Nanobody replacements at the surface of a KilA-N domain protein

The surface this nanobody covers belongs to a KilA-N domain-containing protein from Megamimivirinae. It combines a helix bearing exposed hydrophobic side chains, the loop that follows it, a strand near the C-terminus and a short segment from earlier in the chain.

Target sequence: MNKIHNKIYPKDDIRNIIAENINDRYGYGTLSSHKVVLMKENGYVNISNILQKNKKNFNDWLKESKELIDGIEKIYGVPKNKQYFNIRDKNKDINGLYIYPNLAILIIMWCDINYSLKVSKIINC

Starting nanobody sequence: QVQLVESGGGLVQAGGSLRLSCAASGSISGALFVGWYRQAPGKQRELVAAILLLGLIFYADSVKGRFTLSRDNAKNTVYLQMNSLKPEDTAVYYCNVYLNNKYWGQGTQVTVSS

Modelled complex:
Amino acid sequence: MNKIHNKIYPKDDIRNIIAENINDRYGYGTLSSHKVVLMKENGYVNISNILQKNKKNFNDWLKESKELIDGIEKIYGVPKNKQYFNIRDKNKDINGLYIYPNLAILIIMWCDINYSLKVSKIINC
Amino acid sequence: QVQLVESGGGLVQAGGSLRLSCAASGSISGALFVGWYRQAPGKQRELVAAILLLGLIFYADSVKGRFTLSRDNAKNTVYLQMNSLKPEDTAVYYCNVYLNNKYWGQGTQVTVSS
């Protein structure tokens, strides 16, 4: 199905930002001022273009983010090896590194204002 | 365009409490980041507490267990409850919101006397 309205997402779900389909599995949305590709299945966000445009290296972010990765696993039950992964696709907009929605927000902030959160604790409200 | 107005700062003795408020002129429910920073004289601005779009809350190590961040979506207001205040908490506190752009309040002074 290639329709945006084929599924109603929960109110706070990041996939509600999808405004244009690419195909049945991927769509475009806007986070802040950034056009991003999202997976419709799980809401993961392709961060390759924003990283490249801002000359940022994902591994540099990972070095500072161990506690965040651990926290996402603890709070949401997402294994560390499933919080980010590469997708290979013939469509260049789809191709790239995808990351769990909450972490994508932090990547955008890191890219936009060179902000690195040094946090000792993650508390889900 | 969103305007942010902080209130609730002031002078308090060590061990005391203050509650900061940040009132937004429009909806902030879609913001990527809503939070508080502080800057003491001669120091770099630091994050104190924040709520992300998807509900994650962060606290700086220096305030954990003492400060509580909350929000009232109906009032478009964010609160920072500061308990067990220390002289080291003395700073100008700034409300910060990321929507499609970065918005800051004017800052509110918090002074903790020993």
């Amino acid at each position: 199905m290639n329709k945006i309205h084929n599924k109603i997402y929960p109110k706070d779900d990041i996939r509600n930002i999808i405004a244009e389909n690419i195909n049945d599995r991927y769509g475009y949305g806007t986070l802040s001022s950034h056009k991003v590709v999202l997976m419709k299945e799980n809401g993961y966000v392709n961060i390759s273009n924003i990283l490249q445009k801002n000359k940022k290296n994902f591994n540099d972010w990972l070095k500072e983010s161990k506690e965040l990765i651990d926290g996402i696993e603890k709070i949401y039950g997402v294994p560390k090896n499933k919080q980010y992964f590469n997708i290979r696709d013939k469509n260049k907009d789809i191709n790239g590194l995808y990351i769990y929605p909450n972490l994508a927000i932090l990547i955008i902030m890191w890219c936009d204002i060179n902000y690195s959160l040094k946090v000792s604790k993650i508390i889900n409200c | 365009q969103v305007q942010l107005v902080e209130s609730g700062g002031g002078l308090v003795q060590a061990g005391g409490s203050l509650r900061l408020s940040c009132a937004a002129s429009g909806s902030i429910s879609g913001a990527l980041f809503v939070g508080w920073y502080r800057q003491a004289p001669g120091k770099q601005r630091e994050l104190v507490a924040a709520i992300l779009l998807l509900g994650l809350i962060f606290y700086a190590d220096s305030v954990k267990g003492r400060f509580t961040l909350s929000r009232d979506n109906a009032k478009n207001t964010v609160y920072l409850q500061m308990n067990s205040l220390k002289p080291e908490d003395t700073a100008v506190y700034y409300c910060n919101v990321y929507l499609n752009n970065k918005y800051w309040g004017q800052g509110t002074q918090v002074t903790v006397s020993s």

Residues are numbered sequentially along each chain, without an antibody numbering scheme. At the start, the nanobody's CDR2 lies against target helix residues N102, I105 and L106 and pairs with the strand backbone at I123. CDR1 meets target L31, S32 and M109, CDR3 reaches target I113, and the framework covers target Y115 and L117.

Every structure and effect described here is predicted, and none comes from measurement. Each design makes replacements in the parent, the best nanobody so far, and is compared with it.

Design 1. F33E+L56K is predicted to impair binding severely. In the parent, F33 rests on target M109, and L56 lies against target N102 and I122. The variant has no reliable pose, so its contacts are unknown. Putting charges where hydrophobic side chains meet the target probably carries a cost in lost hydration, although either replacement could be responsible.

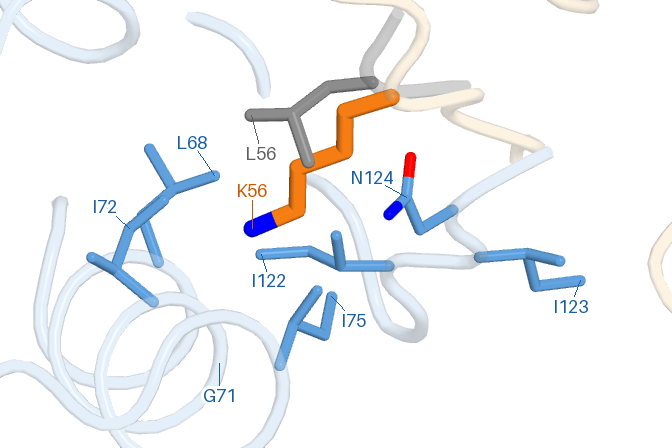
L56K overlaid on the parent's pose, with the old side chain gray, the new one orange and target residues, including I72, I75 and I122, blue. Here and below, any dashes link polar atoms that lie close in one sampled model; only those that persist from model to model count as bonds in the text.

Design 2. With L56F+Y59L, the modelled interaction gets weaker. The parent's L56 touches target N102 and I122, while Y59 leans on target I123. The variant cannot be placed with confidence. A rigid ring may fit poorly at position 56, or leucine may cover the target strand less well than tyrosine.

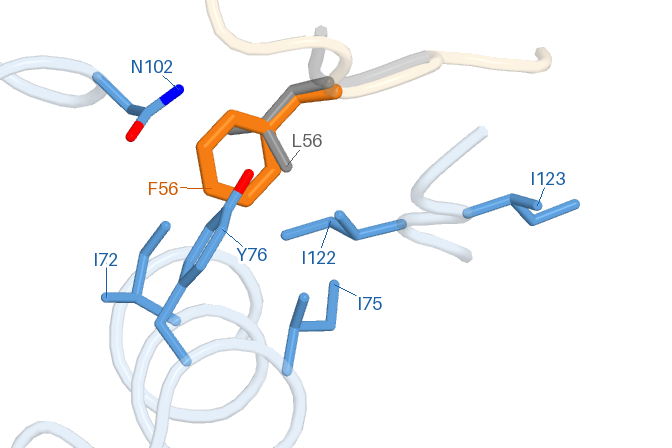
L56F superimposed on the parent's pose, near target Y76, N102 and I122.

Design 3. L52N+L56Y underperforms in silico by a wide margin. The parent's L52 sits on target I105 and L106, and L56 on target N102 and I122. No dependable arrangement emerges for the variant. Asparagine's polar amide seems a poor partner for those helix side chains, and the bulk of tyrosine may add to the difficulty.

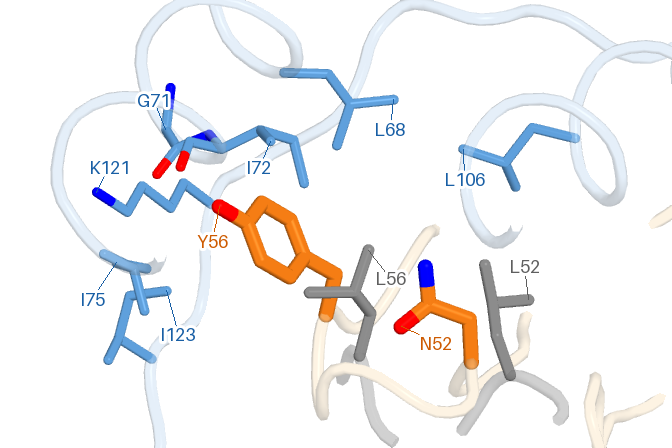
L52N+L56Y with target residues including I72, I75, L106 and I123.

Design 4. L54P+L99Q is computed to be unfavorable. Nanobody L54 originally contacts target I14, P101, N102 and I105, whereas L99 only grazes target S32. The new pose is uncertain. Proline removes much of the side chain and restricts the backbone, so a disturbed CDR2 is plausible, but its effect cannot be separated from that of glutamine.

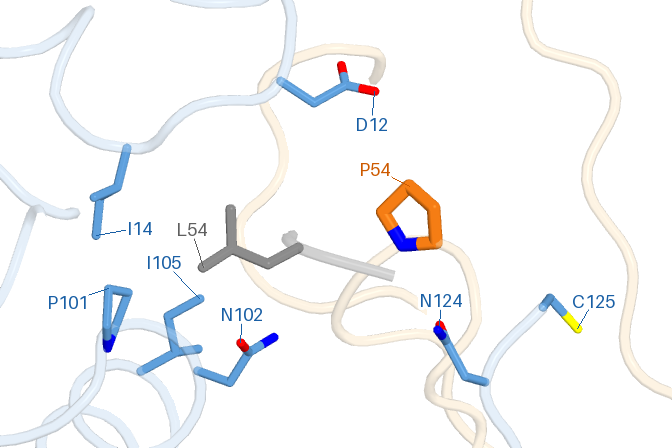
L54P overlaid on the parent's pose, beside target I14, P101, N102 and I105.

Design 5. F58P+L99F leaves predicted binding about the same, and the parent stays. F58 reaches target L68, L106, L117, V119 and I122, of which proline retains only V119. F99 brushes target L31 instead of S32. The pose shifts: nanobody Y37 and R45 gain target I113, and L53 gains a backbone hydrogen bond to target N102. Meanwhile L32, L52 and L54 lose target S32, I105 and I14, respectively. These gains and losses may roughly cancel.

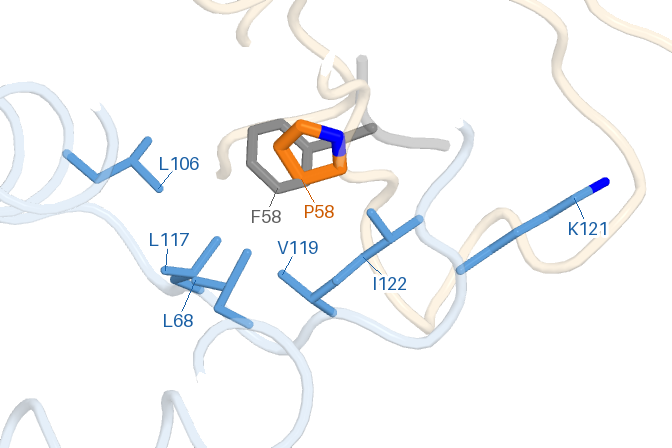
F58P among target residues including L106, L117, V119 and I122.

Design 6. L53I+F58L outperforms the parent in silico, and both replacements are carried forward. I53 keeps the contact with target I105, adds P101 and forms a backbone hydrogen bond to target N102. L58 holds target L106, V119 and I122 while giving up L68 and L117. Elsewhere, nanobody F33, Y37 and Q44 gain target I105, M109 and S116, respectively, as L32 loses target S32 and L54 loses target I14 and P101. The pair may let the nanobody settle differently while keeping both sites hydrophobic.

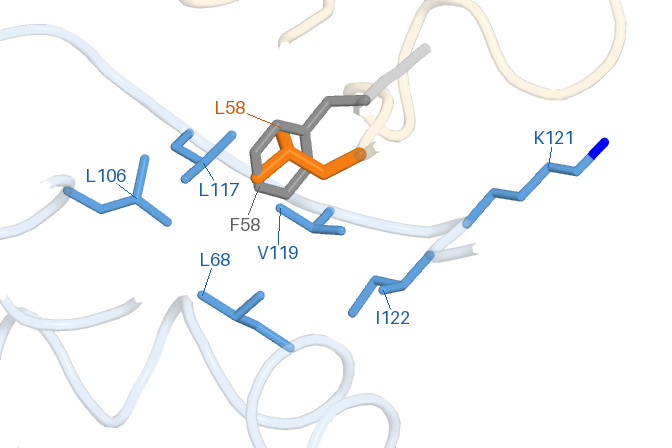
F58L with target L68, L106, L117, V119, K121 and I122.

Design 7. S29F is computed to be neutral and is not retained. Serine in this CDR1 position scarcely reaches target K11, while phenylalanine lies against it. A ring can cover the hydrocarbon part of a lysine, but such a contact with a flexible side chain apparently adds little here.

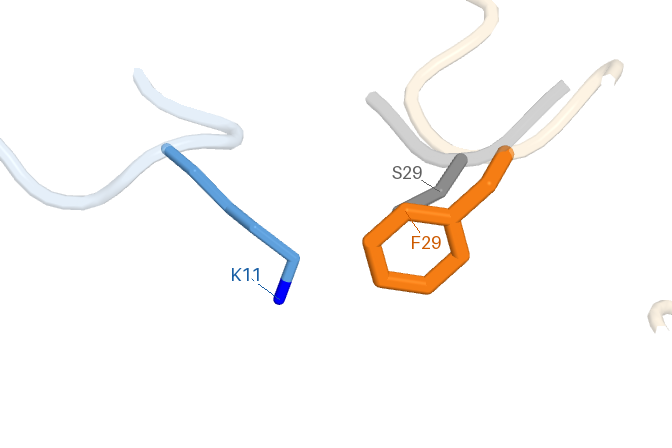
S29F beside target K11.

Design 8. The modelled interaction gets weaker with L32F+L56S. F32 extends the leucine's contact with target L31 to include I14, I17 and I105. S56 makes a hydrogen bond to target Y76, but forfeits the packing that L56 has against target Y76, N102 and I122 in the current parent. One reading is that extra CDR1 contact cannot make up for lost hydrophobic coverage at position 56, though the new ring could carry a cost of its own.

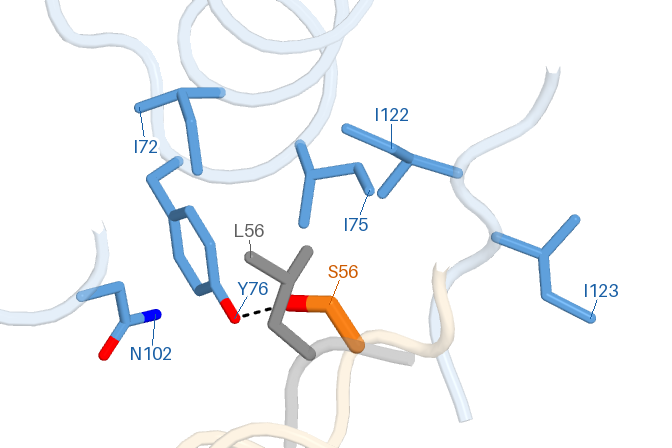
L56S near target residues including Y76, N102 and I122.

Design 9. L54I+L58W is computed to be highly unfavorable. In this parent, L54 touches target Y76 and makes a backbone hydrogen bond to it, while L58 fits among target L106, V119 and I122. The variant yields no trustworthy pose. Tryptophan may be too large for a site that accommodates leucine or phenylalanine, and isoleucine's branch close to the backbone may strain CDR2.

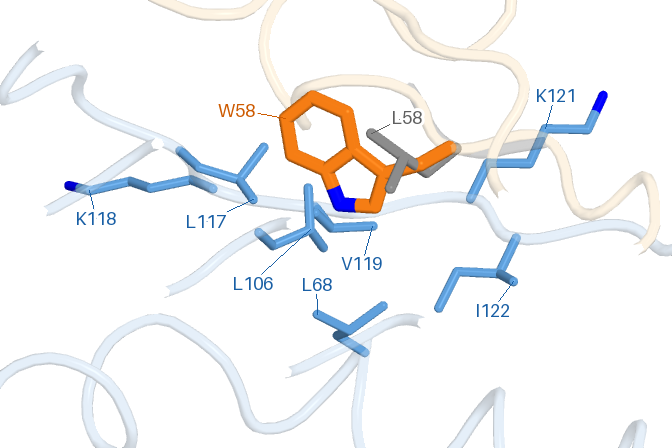
L58W placed on the parent's pose, among target L106, L117, V119 and I122.

Design 10. L52F+K102N greatly underperforms the parent in silico. Nanobody L52 normally nestles against target N102, I105 and L106, and nanobody K102 in CDR3 forms a salt bridge with target D112. The new contacts cannot be assigned reliably. Neutral asparagine cannot preserve the charge pair, and phenylalanine may crowd the helix, so both replacements are suspects.

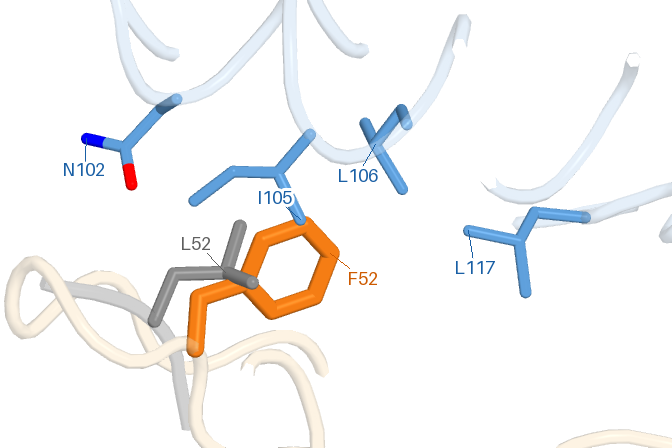
L52F with target N102, I105, L106 and L117.

Design 11. G30W+L52I is predicted to impair binding. Neither glycine nor tryptophan at position 30 holds a lasting contact with the target. I52 keeps target N102 and L106 but loses I105. Nanobody I57 also stops packing against target I123, while L58 picks up target L68. Since isoleucine and leucine are equal in size, shape may matter at position 52, though an indirect effect of tryptophan on CDR1 remains possible.

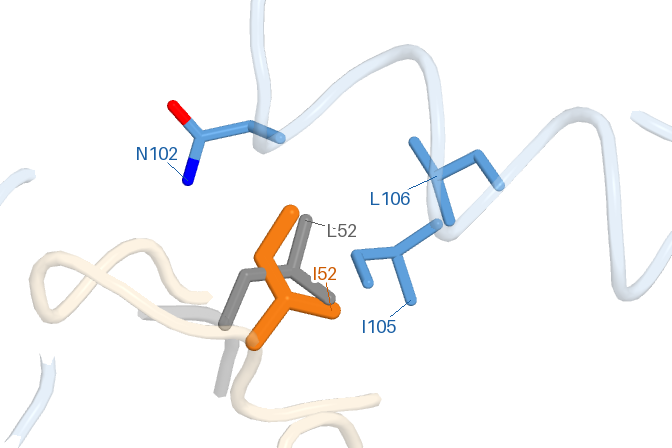
L52I beside target N102, I105 and L106.

Design 12. With N100R, the modelled interaction gets much stronger, and this design becomes the parent. The CDR3 asparagine has no persistent target contact, whereas R100 forms a backbone-to-backbone hydrogen bond with target S32. Nanobody L56 also gains a backbone hydrogen bond to target Y76. No salt bridge appears for the arginine, so it may act by favoring a loop conformation that brings the backbones together.

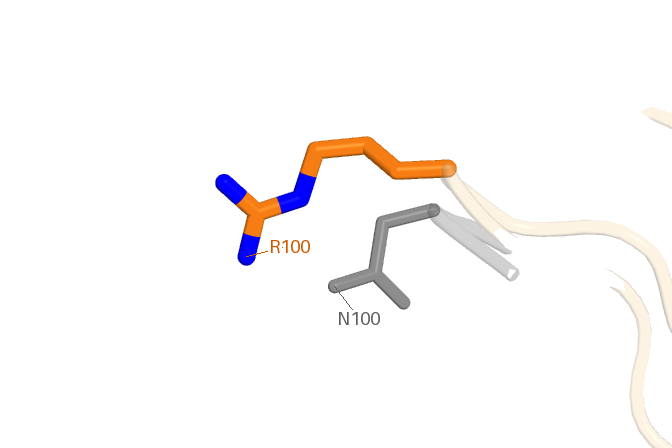
N100R, with no target residue near enough to be drawn.

Design 13. I53Y+G55K is predicted to impair binding sharply. Y53 keeps the parent's contact with target D12 and backbone hydrogen bond to target N102, but loses I105. K55 preserves glycine's backbone pairing with target C125 and adds packing there. Nanobody L52 also loses target I105, and both the packing of L54 and the backbone hydrogen bond of L56 to target Y76 disappear. The larger side chains, or the loss of glycine's flexibility, may spoil the fit of CDR2.

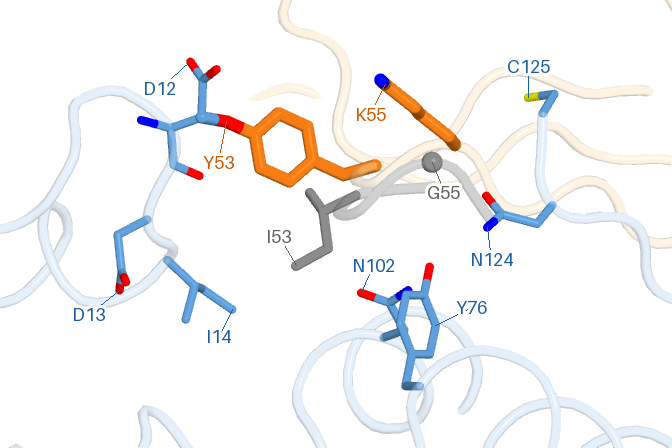
I53Y+G55K with target residues including D12, Y76, N102 and C125.

Design 14. N101H performs about as well as the parent in silico and is set aside. The asparagine only skims target S33, and histidine finds no steady partner. With so little contact before or after, this CDR3 side chain seems to contribute little.

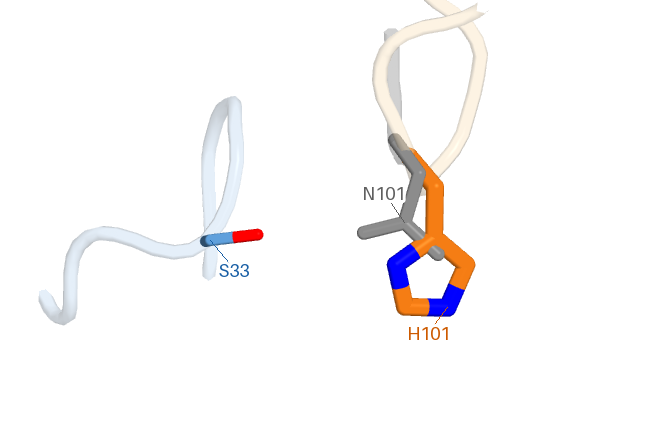
N101H near target S33.

Design 15. Y98A+L99A is predicted to improve binding, and both replacements join the parent. A98 keeps tyrosine's contact with target M109 but releases S32. Where L99 has no stable contact, A99 forms a backbone-to-backbone hydrogen bond with target S32. Nanobody R100 now rests on target T30 and pairs with the backbone of target S33. In CDR2, L54 gains a backbone hydrogen bond to target D12 as L56 loses its bond to target Y76. Together, the smaller side chains probably let the CDR3 backbone approach more closely.

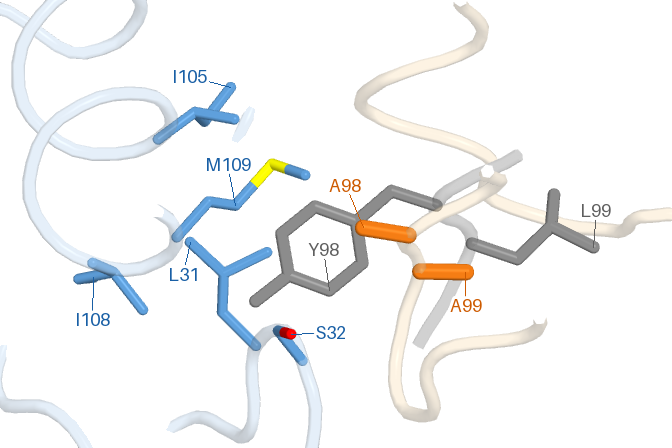
Y98A+L99A with target L31, S32, I105, I108 and M109.

Design 16. L52D makes the modelled interaction far weaker, so leucine stays. Aspartate trades packing against target N102, I105 and L106 for a hydrogen bond to N102. Nanobody I53 loses target I14 and its backbone hydrogen bond to target N102, and R45 loses target I113, although L54 gains contact with target N102. This lone replacement isolates position 52, where a hydrogen bond apparently cannot repay the cost of placing a charge against a hydrophobic helix face.

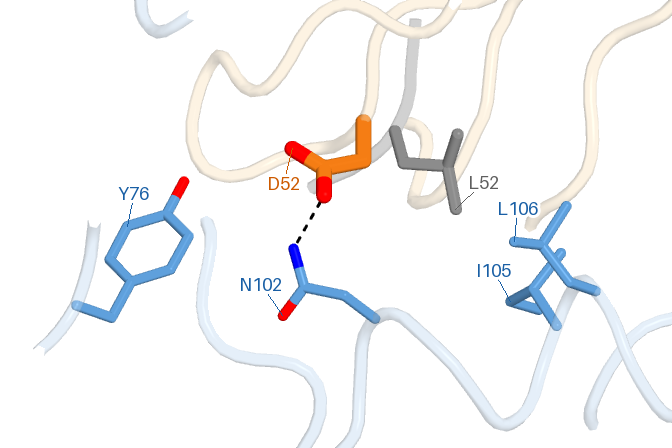
L52D beside target Y76, N102, I105 and L106.

The best nanobody overall is design 15, which carries L53I+F58L+Y98A+L99A+N100R. It far outperforms the starting nanobody in silico, and its interface is predicted with confidence.

Final nanobody sequence: QVQLVESGGGLVQAGGSLRLSCAASGSISGALFVGWYRQAPGKQRELVAAILILGLILYADSVKGRFTLSRDNAKNTVYLQMNSLKPEDTAVYYCNVAARNKYWGQGTQVTVSS

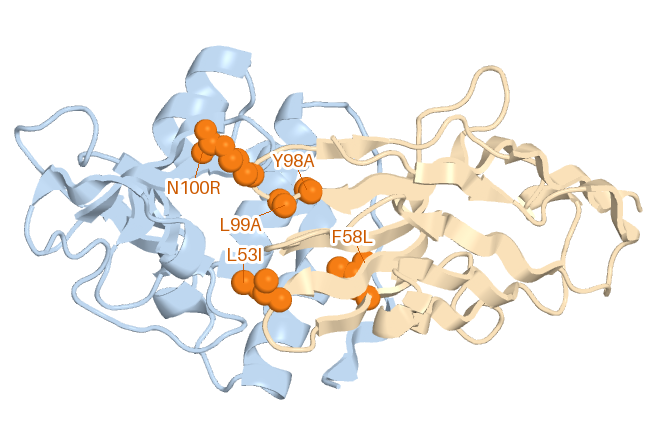
The whole final complex, with the target pale blue, the nanobody pale orange and the side chains that differ from the start shown as orange spheres.

Against this target, the predictions favor a CDR2 with medium-sized aliphatic side chains. L52 and I53 cover the target helix around I105, L56 lies against target Y76, N102 and I122, and L58 meets target L106 and V119. The case for leucine is clearest at position 52. Every design that replaces L56 also underperforms, but each includes a second replacement. Position 58 is more tolerant, with no apparent need for an aromatic ring.

The predictions also favor backbone pairing on both sides of this hydrophobic center. Nanobody G55, I57, Y59 and D61 follow the target from K118 to C125. In CDR3, small residues at 98 and 99, together with arginine at 100, accompany pairing with target S32 and S33. Around these, nanobody F33 covers target I105, L106 and M109, framework residues Y37, R45 and L47 cover the target loop from I113 to L117, and nanobody K102 offers a positive charge to target D112.

The clearest thing to avoid is a negative charge at position 52. The paired replacements also argue, less directly, against polar residues at 33, 52 or 56 and against larger aromatic side chains within CDR2. Extra bulk at peripheral positions such as 29 and 101 brings no predicted benefit.